Client: The target is an antibiotic biosynthesis monooxygenase from Bacillaceae.

Target sequence: MQLQLRLLQANEEKGGELFRSLSKVAKSSREENGCIQYVLHRSLEDEDVYVLYETWTDEEALHNHIQSAHYQTYRSEIEPIVKDRSVYKLEKLGS

Starting nanobody, numbered sequentially: EVQLVESGGGVVQPGGSLRLSCVASRIDYIIYIMAWYRQTPGNQRDWLATILVNGKEVYADSVKGRFTVSRDNAKNTVYLQMNSLRPEDTALYYCRDRYNDYWGQGTLVTVSS

Consultant: The structures and effects discussed here are a model's predictions, plausible but untested by experiment.

Client: In the binder's CDR1, Tyr32 hydrogen-bonds to target His63 and rests against it and Ile66. Characterise the predicted outcome of Y32T.

Consultant: Impaired binding is predicted. Threonine makes no lasting contact, probably being too short to reach that helix, and binder Asp101 loses its salt bridge to target Arg6.

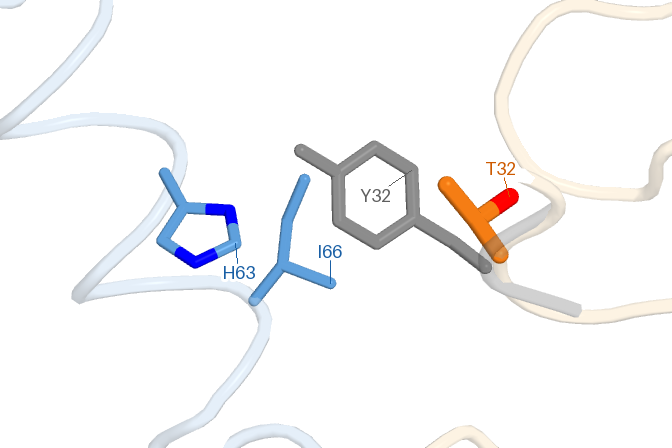
Y32T beside target His63 and Ile66, with the old side chain gray, the new one orange and target residues blue. Each close-up shows one of several predicted models, with close polar atoms joined by dashes; the text follows the consensus of the predictions, so the two can differ.

Client: In CDR3, binder Arg98 forms a salt bridge with target Glu79 and backbone hydrogen bonds with Arg75 and Arg85. Binder Asn100 hydrogen-bonds to target Lys89. Does Y32N+R98L+N100D, which also removes the Tyr32 ring, weaken predicted binding?

Consultant: Yes, greatly. No reliable bound arrangement emerges, so the cause is unclear, though the previous candidate suggests that losing the ring contributes.

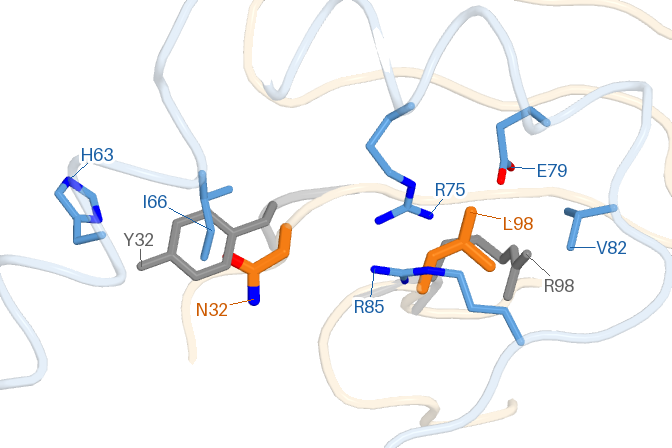
R98L and Y32N overlaid on the earlier pose, near target His63, Ile66, Arg75 and Glu79.

Client: Binder Asp101 pairs with target Arg6. Is predicted binding diminished in the D101E variant?

Consultant: No, it is greatly enhanced, and this becomes the baseline. Glu101 instead lies against target Arg85 and forms a salt bridge with it. Binder Tyr99 gains a hydrogen bond and packing with target Arg6, plus a backbone bond with Arg85. The extra methylene probably carries the charge to a better partner, letting CDR3 settle against the strands.

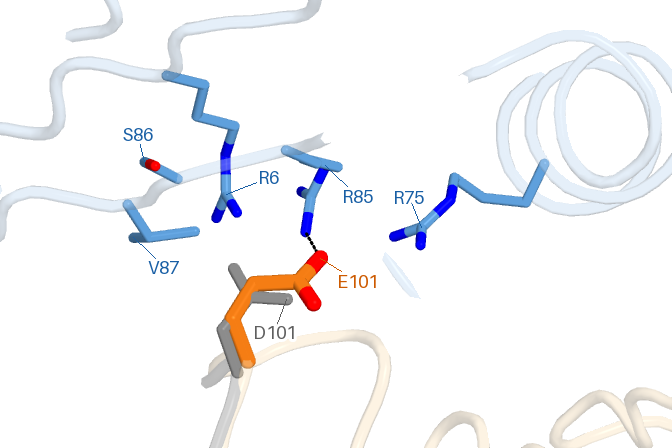
D101E with target Arg6, Arg85, Ser86 and Val87.

Client: Besides those contacts, binder Tyr99 leans on target Ile66 and Tyr71, while Asn54 in CDR2 touches target Gln72. Does N54Y+Y99F+E101Q bind better in the model?

Consultant: No, much worse, with no credible placement. Removing both Tyr99's hydroxyl and Glu101's charge may undo the polar network, but the substitutions can't be separated.

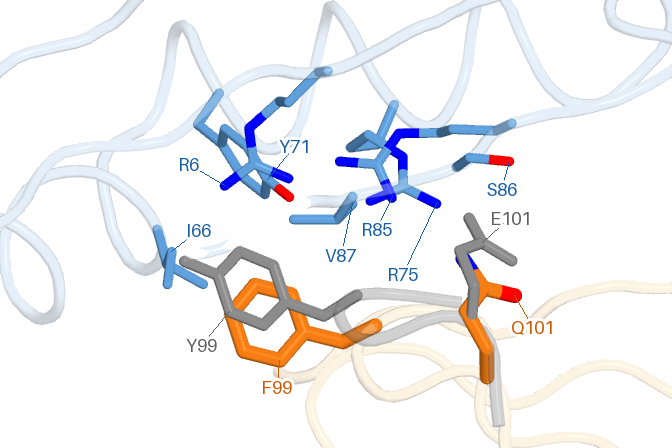
Y99F and E101Q near target Arg6, Ile66, Tyr71 and Arg85.

Client: Binder Ile31, in CDR1, has no persistent target contact. What is the expected outcome of I31L?

Consultant: Essentially unchanged binding is expected, so the baseline stays. Leucine makes no lasting contact either. Elsewhere, binder Trp47 gains packing with target Glu79 while binder Val53 loses it with Gln72.

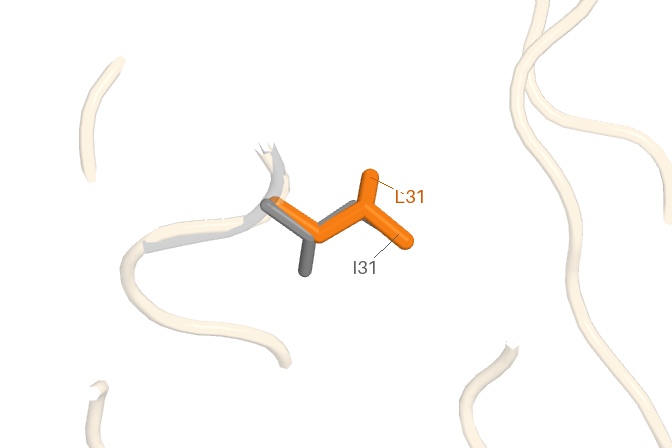
I31L, with no target residue near enough to draw.

Client: Binder Leu52, in CDR2, nestles against target Gln72, Arg75 and Ser76. Binder Arg96, in CDR3, pairs with target Asp84 and bonds to Arg85's backbone. With Tyr32's hydroxyl also removed, is Y32F+L52F+R96G a weaker binder?

Consultant: Yes, much weaker by prediction. Phe32 keeps its packing but loses the hydrogen bond to target His63, Phe52 misses Ser76, and Gly96 holds nothing. Binder Tyr99 shifts, gaining target Gln4 and Leu62 but losing its Arg85 bond. The lost polar links probably outweigh the gains.

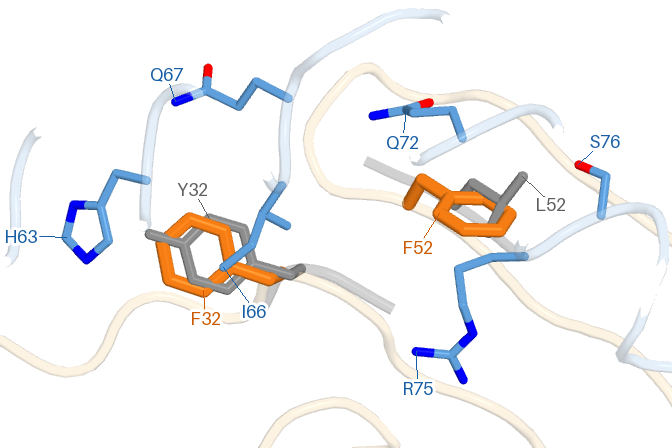
L52F and Y32F with target His63, Ile66, Gln72, Arg75 and Ser76.

Client: Is modelled binding diminished by L52I+N100H+E101R, which alters the binder's contacts with the target's Gln72 helix, Lys89 and Arg85?

Consultant: Yes, severely, and no dependable pose appears. Arginine at binder position 101 would face target Arg85, so repulsion is a plausible contributor.

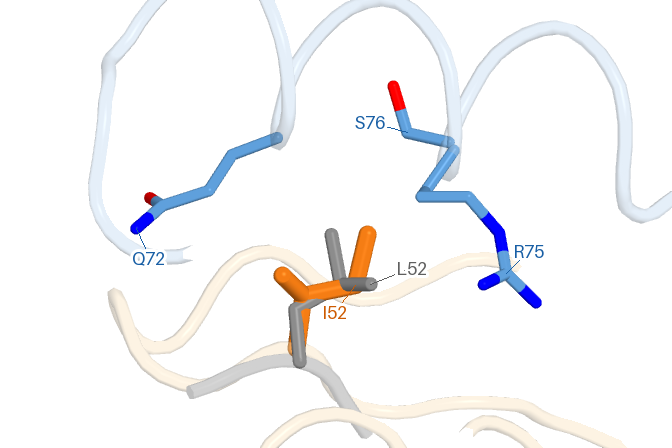
L52I beside target Gln72, Arg75 and Ser76.

Client: Binder Arg98, Tyr99 and Asn100 reach target Glu79, Arg6 and Lys89 respectively. Does R98L+Y99V+N100S improve predicted binding?

Consultant: No, it falls sharply, and the model finds no convincing complex. Leucine and valine side chains cannot hydrogen-bond, and valine probably cannot cover target Ile66 and Tyr71 as the ring does.

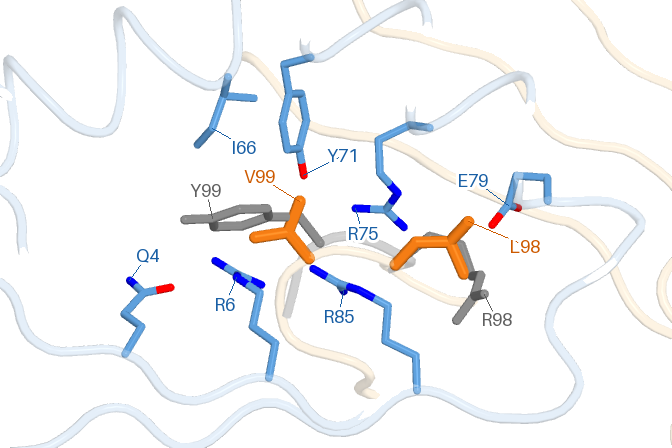
Y99V and R98L overlaid on the earlier pose, near target Arg6, Ile66, Tyr71 and Glu79.

Client: Binder Leu52 and Val58 both touch target Ser76, and binder Arg98 pairs with Glu79. Characterise the computed outcome of L52V+V58T+R98Y.

Consultant: Computed binding is badly impaired, with no trustworthy pose. Valine may underfill the helix contact, or tyrosine may crowd position 98.

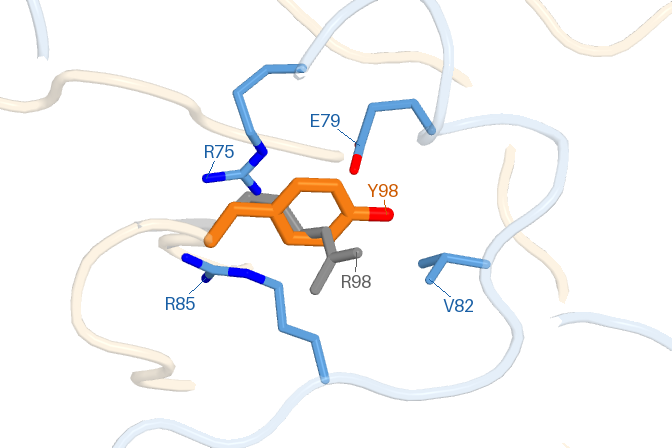
R98Y overlaid on the earlier pose, near target Arg75, Glu79 and Arg85.

Client: Binder Thr50, in CDR2, hydrogen-bonds to target Glu79. Does T50N+L52E+E101V, which also replaces Leu52's packing and Glu101's salt bridge, weaken the binder?

Consultant: Yes, it is predicted to be far weaker and has no settled position. Valine cannot pair with target Arg85, and a charge may suit Leu52's packing site poorly.

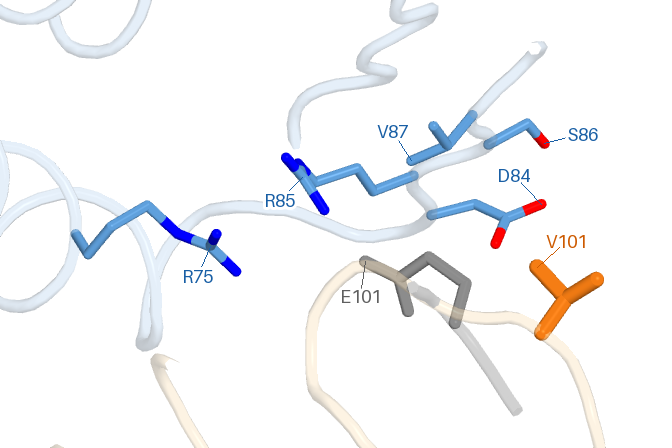
E101V overlaid on the earlier pose, near target Asp84, Arg85 and Val87.

Client: Binder Leu52 and Arg98 both meet target Arg75, while binder Tyr99 spans Arg6, Ile66 and Tyr71. Is expected binding diminished with L52I+R98L+Y99A?

Consultant: Yes, heavily, and the docking is uncertain. Alanine probably leaves a gap where the ring sits, though the other substitutions may matter too.

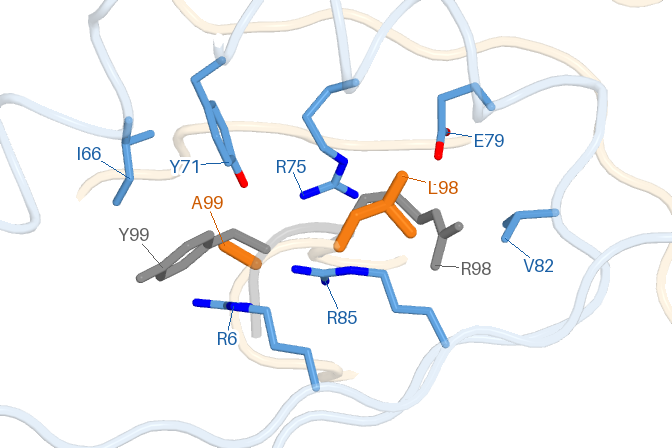
Y99A and R98L overlaid on the earlier pose, near target Arg6, Tyr71, Arg75 and Glu79.

Client: Binder Arg98 pairs with target Glu79 but also sits near the like-charged Arg75. Does R98F alone raise predicted binding?

Consultant: No, it drops steeply, leaving no reliable pose. This isolates position 98, and I infer that a bulky nonpolar ring fits poorly among those charged target residues.

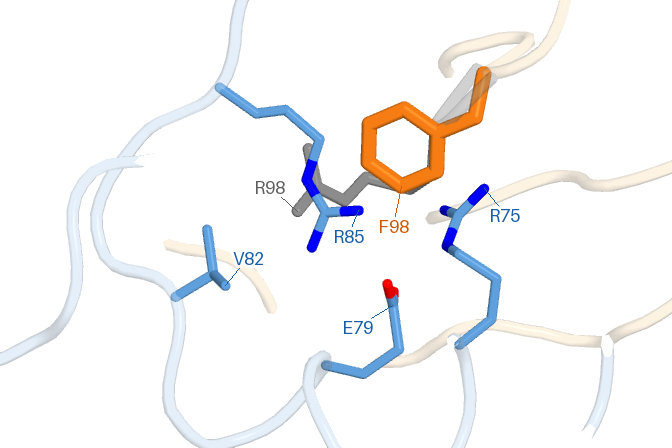
R98F with target Arg75, Glu79, Val82 and Arg85.

Client: Binder Glu57, in CDR2, has no stable contact, whereas Arg98 and Glu101 pair with target Glu79 and Arg85. What outcome is modelled for E57T+R98Q+E101G?

Consultant: Impaired binding, though the model retains a pose. Gln98 hydrogen-bonds to target Glu79 and keeps the backbone bond with Arg75, suggesting a neutral polar residue can fit. Thr57 and Gly101 hold nothing, and binder Arg96 loses target Asp84. The missing Glu101 salt bridge is a likely cost.

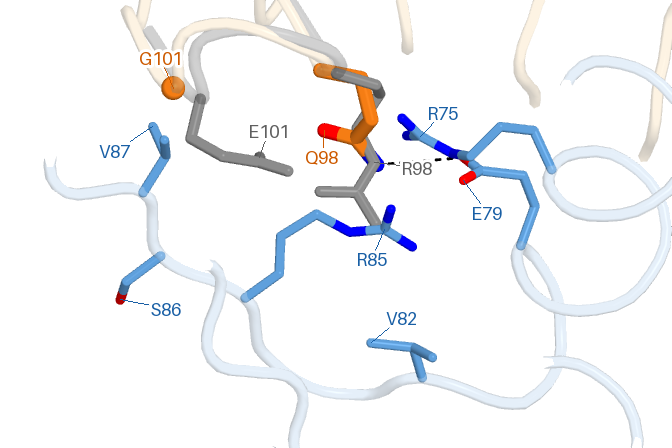
R98Q and E101G with target Arg75, Glu79 and Arg85.

Client: Binder Ala35, in CDR1, just grazes target Glu79. Is A35Q+L52E+E101Q, which also changes the residues facing target Gln72 and Arg85, weaker?

Consultant: Yes, far weaker in prediction, without a credible complex. Gln35 may crowd the interface and Gln101 lacks the charge, but blame can't be assigned.

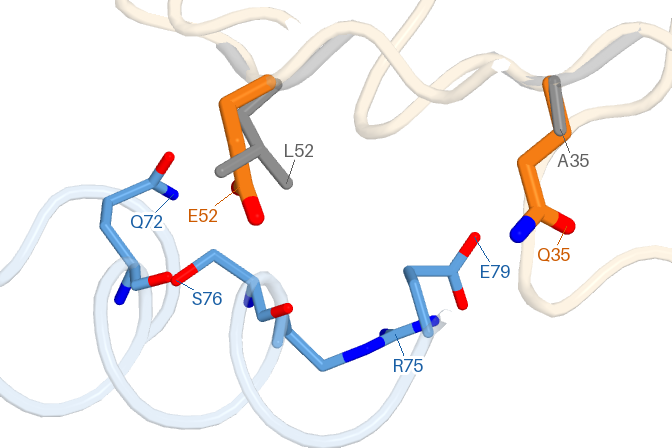
L52E and A35Q overlaid on the earlier pose, near target Gln72, Arg75, Ser76 and Glu79.

Client: In CDR1, binder Asp28 has no lasting contact and Ile30 brushes target His63. Is predicted binding diminished by D28T+I30S+E101G, which also removes the partner of target Arg85?

Consultant: Yes, greatly. None of the new residues holds the target, and binder Tyr99 loses a hydrogen bond to target Arg6 and its backbone bond with Arg85. That fits Glu101 supporting the loop, although the CDR1 changes may contribute.

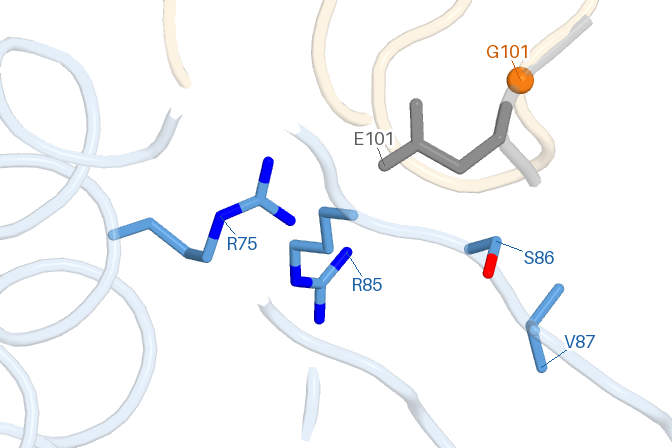
E101G near target Arg75, Arg85, Ser86 and Val87.

Client: Binder Ile33, in CDR1, rests on target Tyr71 and Arg75. Binder Leu52 shares Arg75, and Asn100 bonds to Lys89. Does I33A+L52N+N100R bind better computationally?

Consultant: No, much worse, with no dependable placement. It probably strips hydrophobic cover from the helix while putting a positive charge near target Lys89.

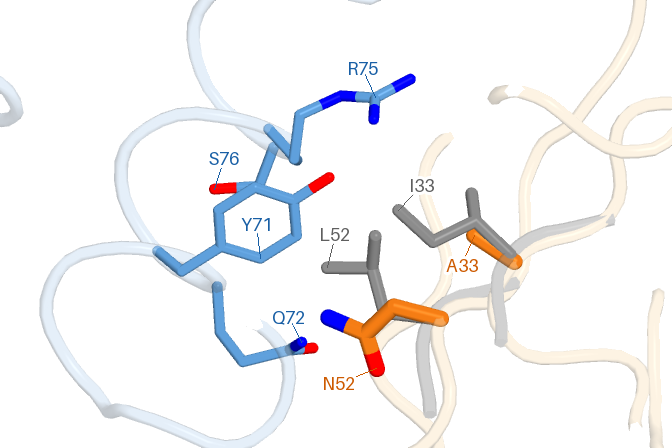
L52N and I33A overlaid on the earlier pose, near target Tyr71, Gln72, Arg75 and Ser76.

Client: Binder Val53, in CDR2, touches target Gln72, Glu57 has no steady partner, and Arg98 lies between target Arg75 and Glu79. Characterise the predicted outcome of V53A+E57T+R98S.

Consultant: Improved binding is predicted, making this the baseline. Ser98 keeps the backbone bond with target Arg75 and adds a hydrogen bond to it. Binder Ala53 and Asn54 gain backbone bonds with target Gln72, and binder Trp47 and Val58 settle onto Glu79, while Thr57 stays free. Smaller side chains and relief of arginine repulsion may outweigh the lost salt bridges to target Glu79 and Asp84, but no substitution earns the credit alone.

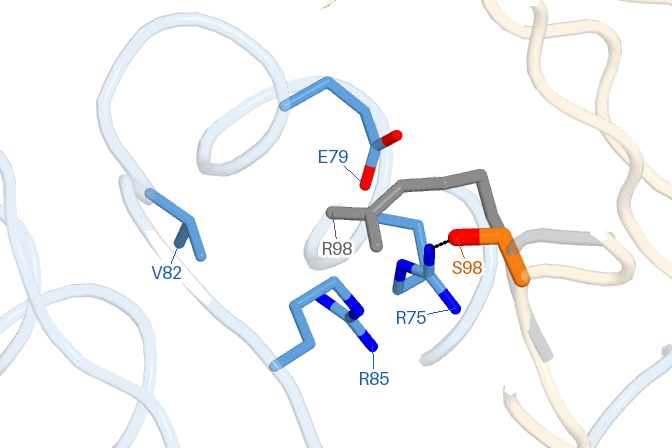
R98S with target Arg75, Glu79, Val82 and Arg85.

Client: Which design is best overall?

Consultant: The one carrying V53A+E57T+R98S+D101E. It has a confidently modelled interface and is predicted to bind far better than the start.

Final sequence: EVQLVESGGGVVQPGGSLRLSCVASRIDYIIYIMAWYRQTPGNQRDWLATILANGKTVYADSVKGRFTVSRDNAKNTVYLQMNSLRPEDTALYYCRDSYNEYWGQGTLVTVSS

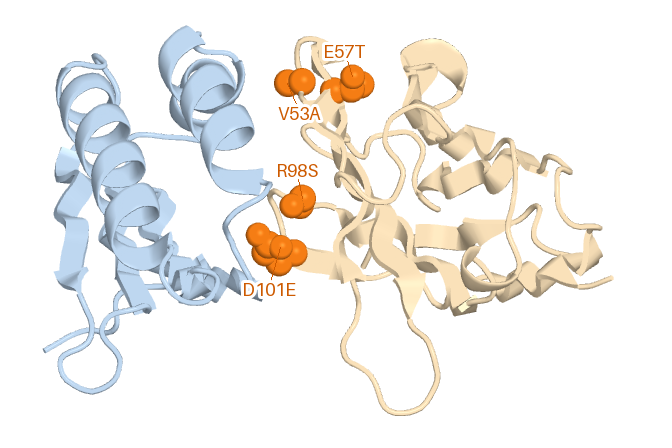
The final complex, with the target pale blue, the binder pale orange and side chains differing from the start as orange spheres.

Client: What does this target want from a binder?

Consultant: The clearest predictions favor glutamate at binder position 101, long enough to pair with target Arg85, and tyrosine at 32 against target His63 and Ile66. At 98, serine beside target Arg75 does well alongside alanine at 53, so the salt bridge to Glu79 appears dispensable.

On less direct evidence, they favor keeping binder Tyr99 across target Arg6, Ile66 and Tyr71, hydrophobic Ile33 and Leu52 on the Arg75 helix, and polar Thr50 and Asn100 facing target Glu79 and Lys89. Binder position 31 tolerates leucine.

They disfavor shrinking Tyr32 and placing bulky nonpolar residues at 98. Candidates that remove Glu101's negative charge or replace Leu52 or Tyr99 also fare poorly, though always with other substitutions present.